Side-chain swaps in a nanobody against heptosyltransferase I

The target is bacterial heptosyltransferase I, an enzyme that helps build the inner core of lipopolysaccharide.

Target sequence: MLGPLGIKISAEQILNKKPFLFFNNENPQIYDFLHNDRKNIVLVVGSSWDSKNYPADKFVKIALALQQNCLVVWGSEQEREKADWMSAQSGNIQVMPRLDLNSLKALIARADLLIGNDSGPTHMAWALNRPSITIFGPTPIRMAYQTSINKVVKSSSIVNPYKLNRQDDSIKDIDENEVIELAKTLLHE

Starting nanobody: EVQLLESGGGLVQAGDSLRLSCAASGRTFVIKLMGWFRQAPGKEREFVAAIRLNNGKTYYADSVKGRFTISRDNAKNTVYLQMNSLKPEDTAIYYCAAVVRYYWDSPDDEDNYNYWGQGTQVTVSS

Folding the sequences together gives this model.
Amino acid sequence: MLGPLGIKISAEQILNKKPFLFFNNENPQIYDFLHNDRKNIVLVVGSSWDSKNYPADKFVKIALALQQNCLVVWGSEQEREKADWMSAQSGNIQVMPRLDLNSLKALIARADLLIGNDSGPTHMAWALNRPSITIFGPTPIRMAYQTSINKVVKSSSIVNPYKLNRQDDSIKDIDENEVIELAKTLLHE
Amino acid sequence: EVQLLESGGGLVQAGDSLRLSCAASGRTFVIKLMGWFRQAPGKEREFVAAIRLNNGKTYYADSVKGRFTISRDNAKNTVYLQMNSLKPEDTAIYYCAAVVRYYWDSPDDEDNYNYWGQGTQVTVSS
């Protein structure tokens, strides 16, 4: 909003920004999925490329280890099928209804942490000043603004930002324990 | 592979209270929401109440708000329906039901419920 209005924003202002994504008239049913006594963690399981997707079974291992309220968001039918499979593995994993952008922003604004692939919903955490972990494989990590609360975990592959390799499946090799330990730090556990 | 067993039904007088229980067995860890529906003679089955097992959020039909309370005991895989100030129009077979997958957030839509108990009769005399 502020940036698209032609206002020049410095790198320092980006690092010390106030939240600038806003919402109203969100679907009030999203609040039915929140937990009052546990952390609410949004899991972003999809992206534009298959090789950018962290495996569903590793997301499940993260959710089982954290023992918090995990909320899976999805946009496509394939992503919904993955979300459903994850939810069947644990009572701590909930599949959100399909969310429009306004409802997604409202959900993220209530989240204690986002964990997800390099995709738009994960990057909204930065815009909403919410803690996040973005999981990177074949894309360059400079696509995310890293801060004290917005962290990255990258596979070991070397990425040429001028010639992306969509067949780079190294994201599958990222140890879920690396994500779990970072998540515990961000949740102050 | 979830089984639901209702208990606690019976014959009472108007103004009395009853507590129904629904014990879940089998693969109970997959259950997201449990609820109660009822069917009076000659009428369609209607929603009564539901509770989300992970966070305790409750839902009630307007006809029972303030009189009925749904609660859970996750350690026993059991939900309860406390029915106070019973009226003759509460007479019905009460069915326990469970949701293992929750897409569209309509706890009152019976098509969302995957498993059903056999029902327990509640009769409220004048």

The site spans helices, strands and loops, taking in target residues from Q29 to R38, Q68, N69, W74, and much of the stretch from R80 to R98. Numbering runs sequentially along each chain and follows no antibody scheme. All structures and binding outcomes here are computed predictions, not measurements. Each variant is made from the best nanobody so far, called the reference, and compared with it.

1. What do Y59R and R101L do to the strength of the complex? Result: They are predicted to weaken it greatly. In the reference, Y59 in CDR2 lies against target D32 and hydrogen-bonds to it, while R101 in CDR3 has no steady contact. Losing the tyrosine is the likelier cause, but the variant cannot be placed reliably on the target, so its contacts are unknown.

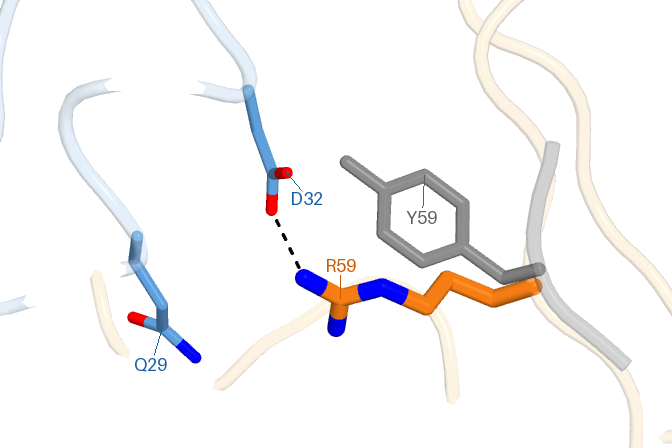
Y59R beside target Q29 and D32, with the old side chain gray, the new one orange and target residues blue. Dashes in these pictures mark polar contacts in a single prediction; the discussion ignores those that don't recur across predictions.

2. How would binding shift if the nanobody took on K32P, L53M, V100T and W104F? Result: It would be expected to weaken sharply. K32 in CDR1 hydrogen-bonds to the backbone of target S87, S90 and I93, whereas the other three positions make little or no contact. Proline cannot donate such bonds, which may explain why no clear binding arrangement emerges.

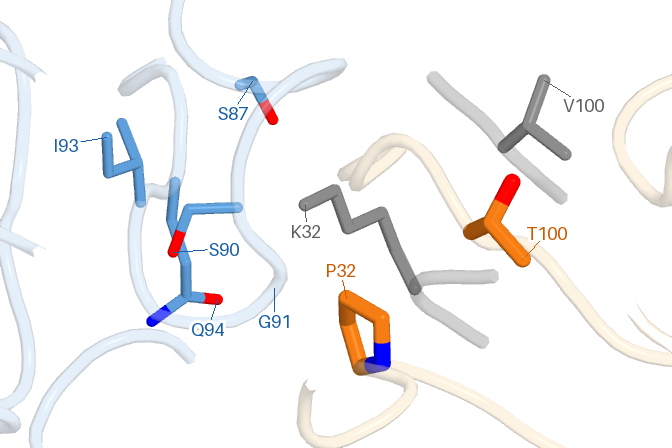
K32P and V100T, with target S87, S90 and I93.

3. Consider R52K and Y102F. Do they raise, lower or preserve binding? Result: They lower predicted binding steeply. R52 rests on target F33, and Y102 only grazes target V95. Both swaps are conservative, and these modest contacts do not explain why the modelled complex becomes so uncertain.

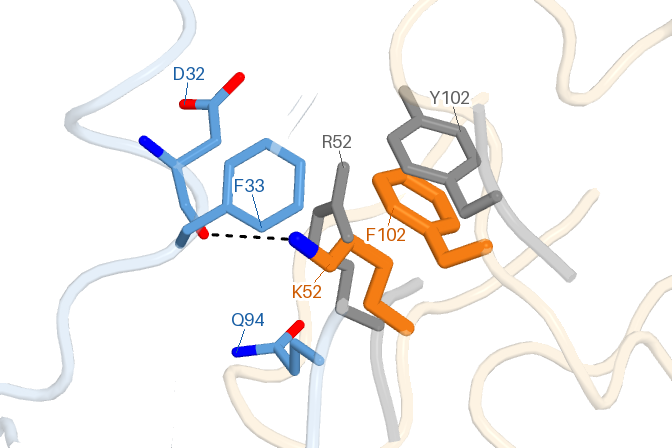
Y102F and R52K, with target D32, F33 and Q94.

4. R52M, N54R, R101K and D105R: keep or toss? Result: Toss; modelled binding is far worse. The swaps alter three contacting residues: R52 against target F33, N54 bonded to target H35 and N69, and D105 bonded to target Q29. With no dependable structure for the variant, the blame cannot be divided.

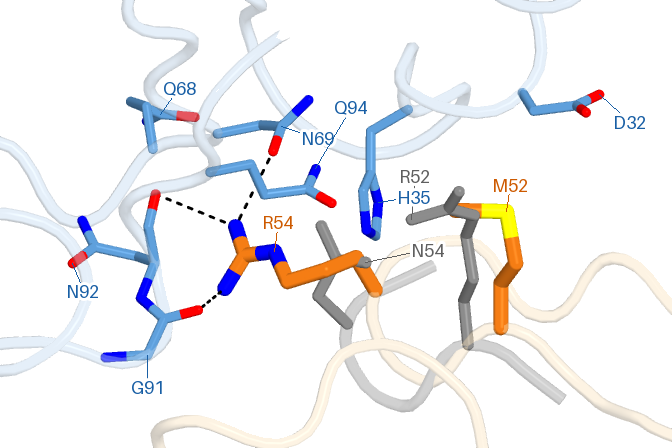
N54R and R52M, with target H35, Q68 and N69.

5. If V30M and Y103R went in, would the complex be more or less stable? Result: About equally stable, by prediction. Binder position 30 just brushes target A88 as either valine or methionine, and neither residue at 103 finds a steady partner. The starting design remains the reference.

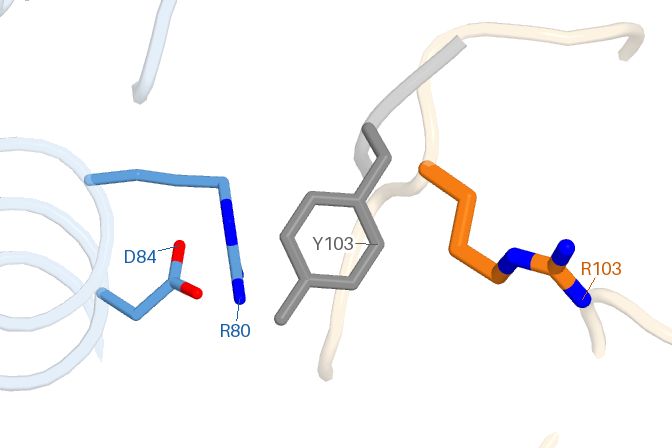
Y103R, with target R80 and D84.

6. Should N54D, N55D, Y59R and D105E go into affinity maturation? Result: No; they badly undermine computed binding. All four original residues form hydrogen bonds, with N55 reaching the backbone of target D32 and L34. Aspartate lacks asparagine's donor group and brings negative charge near target D32, a possible reason the variant finds no convincing fit.

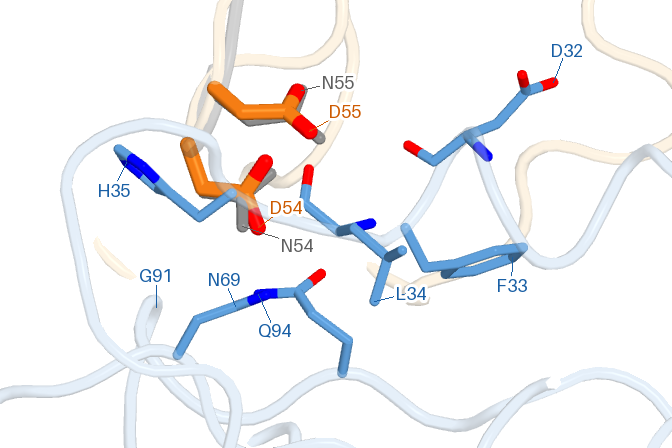
N54D and N55D laid onto the reference pose, with target D32, L34, H35 and N69.

7. What do N54F and K57Y do to the strength of the complex? Result: They are predicted to strengthen it. F54 keeps the backbone hydrogen bond to target H35, gives up the bond to target N69, and nestles against target H35, R38, Q68, N69, G91 and N92. Y57 stays against target D32, replacing a salt bridge with a hydrogen bond. The phenyl ring's broad packing plausibly helps, though neither swap is tested alone. This variant becomes the reference.

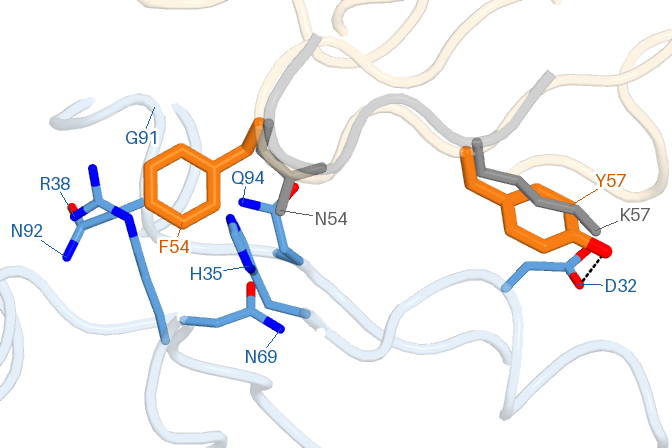
N54F and K57Y, with target D32, H35, R38, N69 and N92.

8. How would binding shift with F54Y and Y103P? Result: It would be expected to fall a long way, leaving no trustworthy placement. An added hydroxyl may crowd the niche around binder F54. Y103 only skims target P97 and R98, but proline could reshape CDR3, so either swap may be responsible.

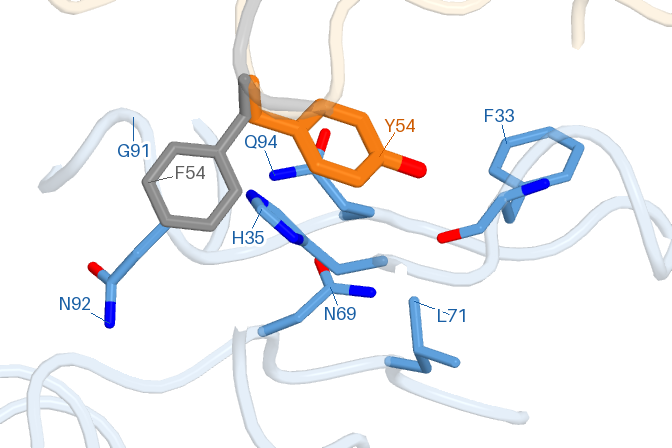
F54Y laid onto the reference pose, with target H35, N69, L71 and N92.

9. Consider R52K and Y102L. Do they raise, lower or preserve binding? Result: They lower modelled binding severely, and the new contacts are unresolved. In this reference, Y102 hydrogen-bonds to target R80 and lies against target R80, D84 and V95. Leucine cannot make that bond. However, R52K also appears in variant 3, so losing the arginine beside target F33 may matter.

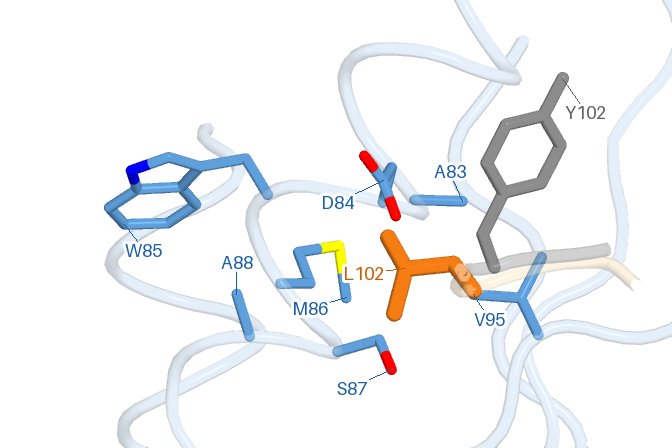
Y102L laid onto the reference pose, with target D84, S87 and V95.

10. M34V, F54G, Y57K and D105G: keep or toss? Result: Toss; predicted binding drops heavily, with no settled complex. Glycine removes the ring of F54, a likely cost. The swaps also replace Y57, bonded to target D32, and D105, which has a backbone hydrogen bond to target Q29. Binder M34 has no steady contact to lose.

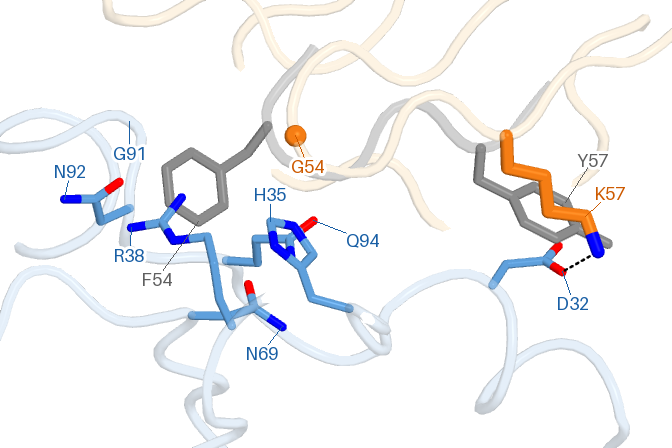
F54G and Y57K, with target D32, H35, R38 and N69.

11. If K32R, F54L, Y57R and Y102D went in, would the complex be more or less stable? Result: Much less stable in the prediction, which gives no reliable geometry. Arginine may not fit the target backbone around S87 as lysine does, and leucine offers less surface than F54. The tyrosines bonded to target D32 and R80 also go, so no single cause stands out.

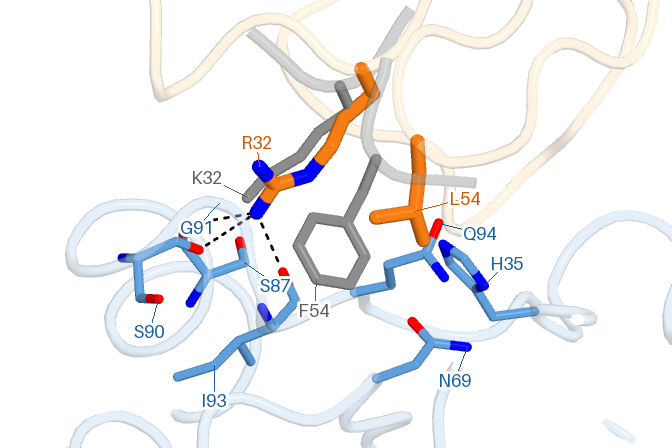
F54L and K32R, with target H35, N69, S87, S90 and I93.

12. Should F29V, L33I, Y102G and W104F go into affinity maturation? Result: Yes; they boost computed binding. G102 loses the tyrosine's bond to target R80 and only grazes target D84, S87 and V95. Binder positions 29 and 104 lose faint contacts, and 33 still has no steady one. The gain may come from their neighbours: V30 now rests on target S90, and Y103 lies across a broad patch of the target. Glycine may let CDR3 settle differently, but its effect is not isolated. All four swaps enter the reference.

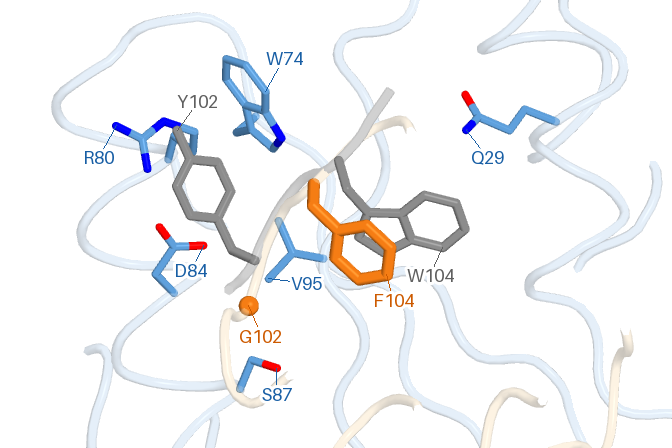
Y102G and W104F, with target Q29, R80, D84 and V95.

13. What do Y57N and Y103T do to the strength of the complex? Result: They are predicted to weaken it greatly. Y103 covers target W74, R80, V95, M96 and P97 and has a backbone hydrogen bond to target D84, whereas threonine scarcely reaches R80. N57 bonds to the backbone of target D32 but loses the ring's packing, and F54 trades target Q68 for Q94. Lost aromatic surface probably explains the decline.

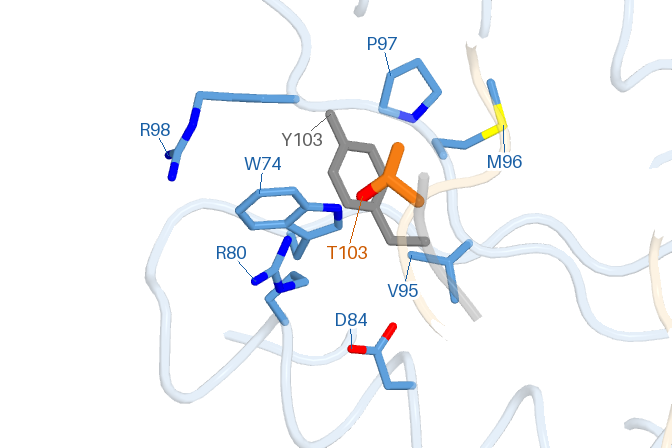
Y103T, with target W74, R80, V95, M96 and P97.

14. How would binding shift with K32T, F54Q, N55Q and Y57K? Result: It would be expected to weaken drastically, with no clear docking position. Threonine is probably too short to reach the target backbone as K32 does. The other swaps remove two rings and lengthen N55, disturbing the CDR2 surface that meets target D32 and H35.

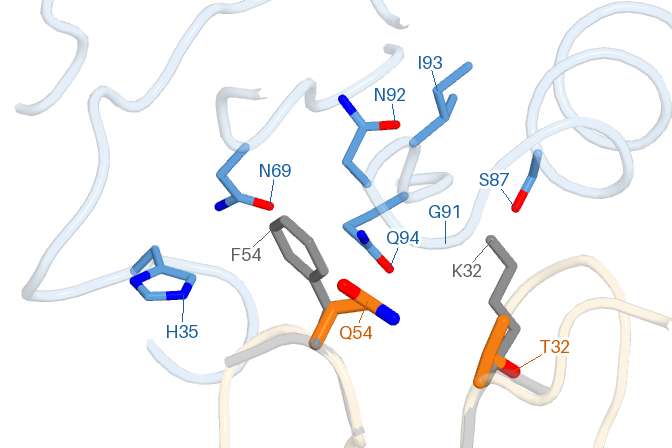
F54Q and K32T laid onto the reference pose, with target H35, N69, S87 and I93.

15. Consider V30G, K32P, F54N and Y57K. Do they raise, lower or preserve binding? Result: They lower predicted binding sharply, and the variant's contacts cannot be assigned. It undoes both swaps of variant 7, removes the hydrogen-bonding side chain of K32, and strips away the valine lying on target A88 and S90. Any of these could contribute.

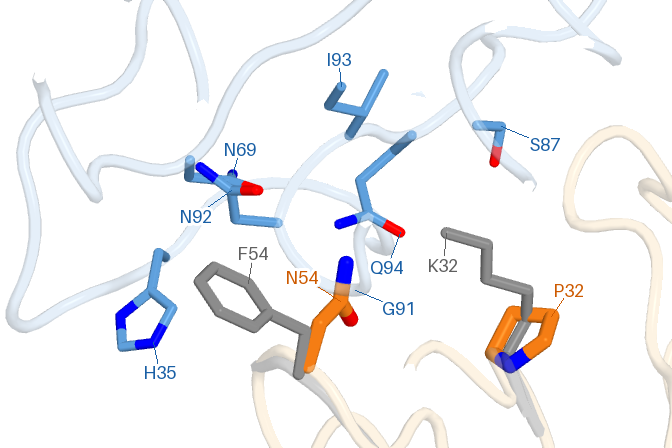
F54N and K32P laid onto the reference pose, with target H35, N69, S87 and I93.

The best design overall is variant 12, carrying F29V, L33I, N54F, K57Y, Y102G and W104F. Its predicted binding is far better than that of the starting design, and its interface is modelled with moderate confidence.

Final nanobody: EVQLLESGGGLVQAGDSLRLSCAASGRTVVIKIMGWFRQAPGKEREFVAAIRLFNGYTYYADSVKGRFTISRDNAKNTVYLQMNSLKPEDTAIYYCAAVVRGYFDSPDDEDNYNYWGQGTQVTVSS

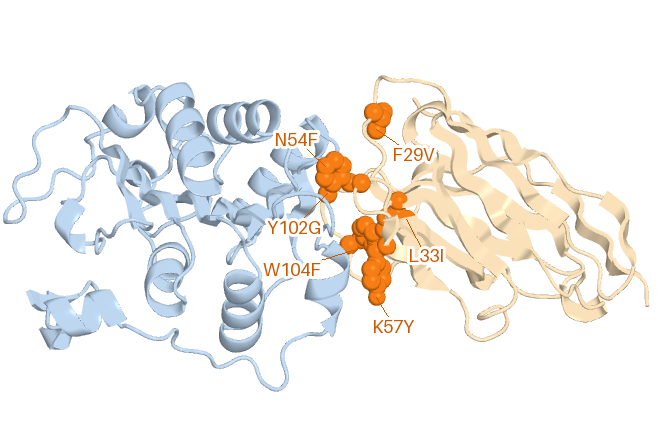
The whole final complex, with the target pale blue, the binder pale orange and side chains that differ from the start as orange spheres.

What does this target want from a binder? In CDR1, the predictions favor lysine at 32 to bond with the backbone of target S87, S90 and I93, with V30 resting nearby. In CDR2, they favor phenylalanine at 54 between target H35, N69 and N92, a neutral asparagine at 55, tyrosines at 57 and 59 around target D32, and arginine at 52 against target F33. In CDR3, they favor glycine at 102 beside a tyrosine at 103 that covers the target's W74 and P97 patch, while position 105 contributes a backbone hydrogen bond to target Q29.

The predictions disfavor variants that replace binder K32 or R52, even conservatively, put acids at 54 and 55, or remove the well-packed rings at 54, 57, 59 and 103. Positive charge facing target D32 shows no predicted advantage over tyrosine. Because every variant combines swaps, these preferences are inferences about each position.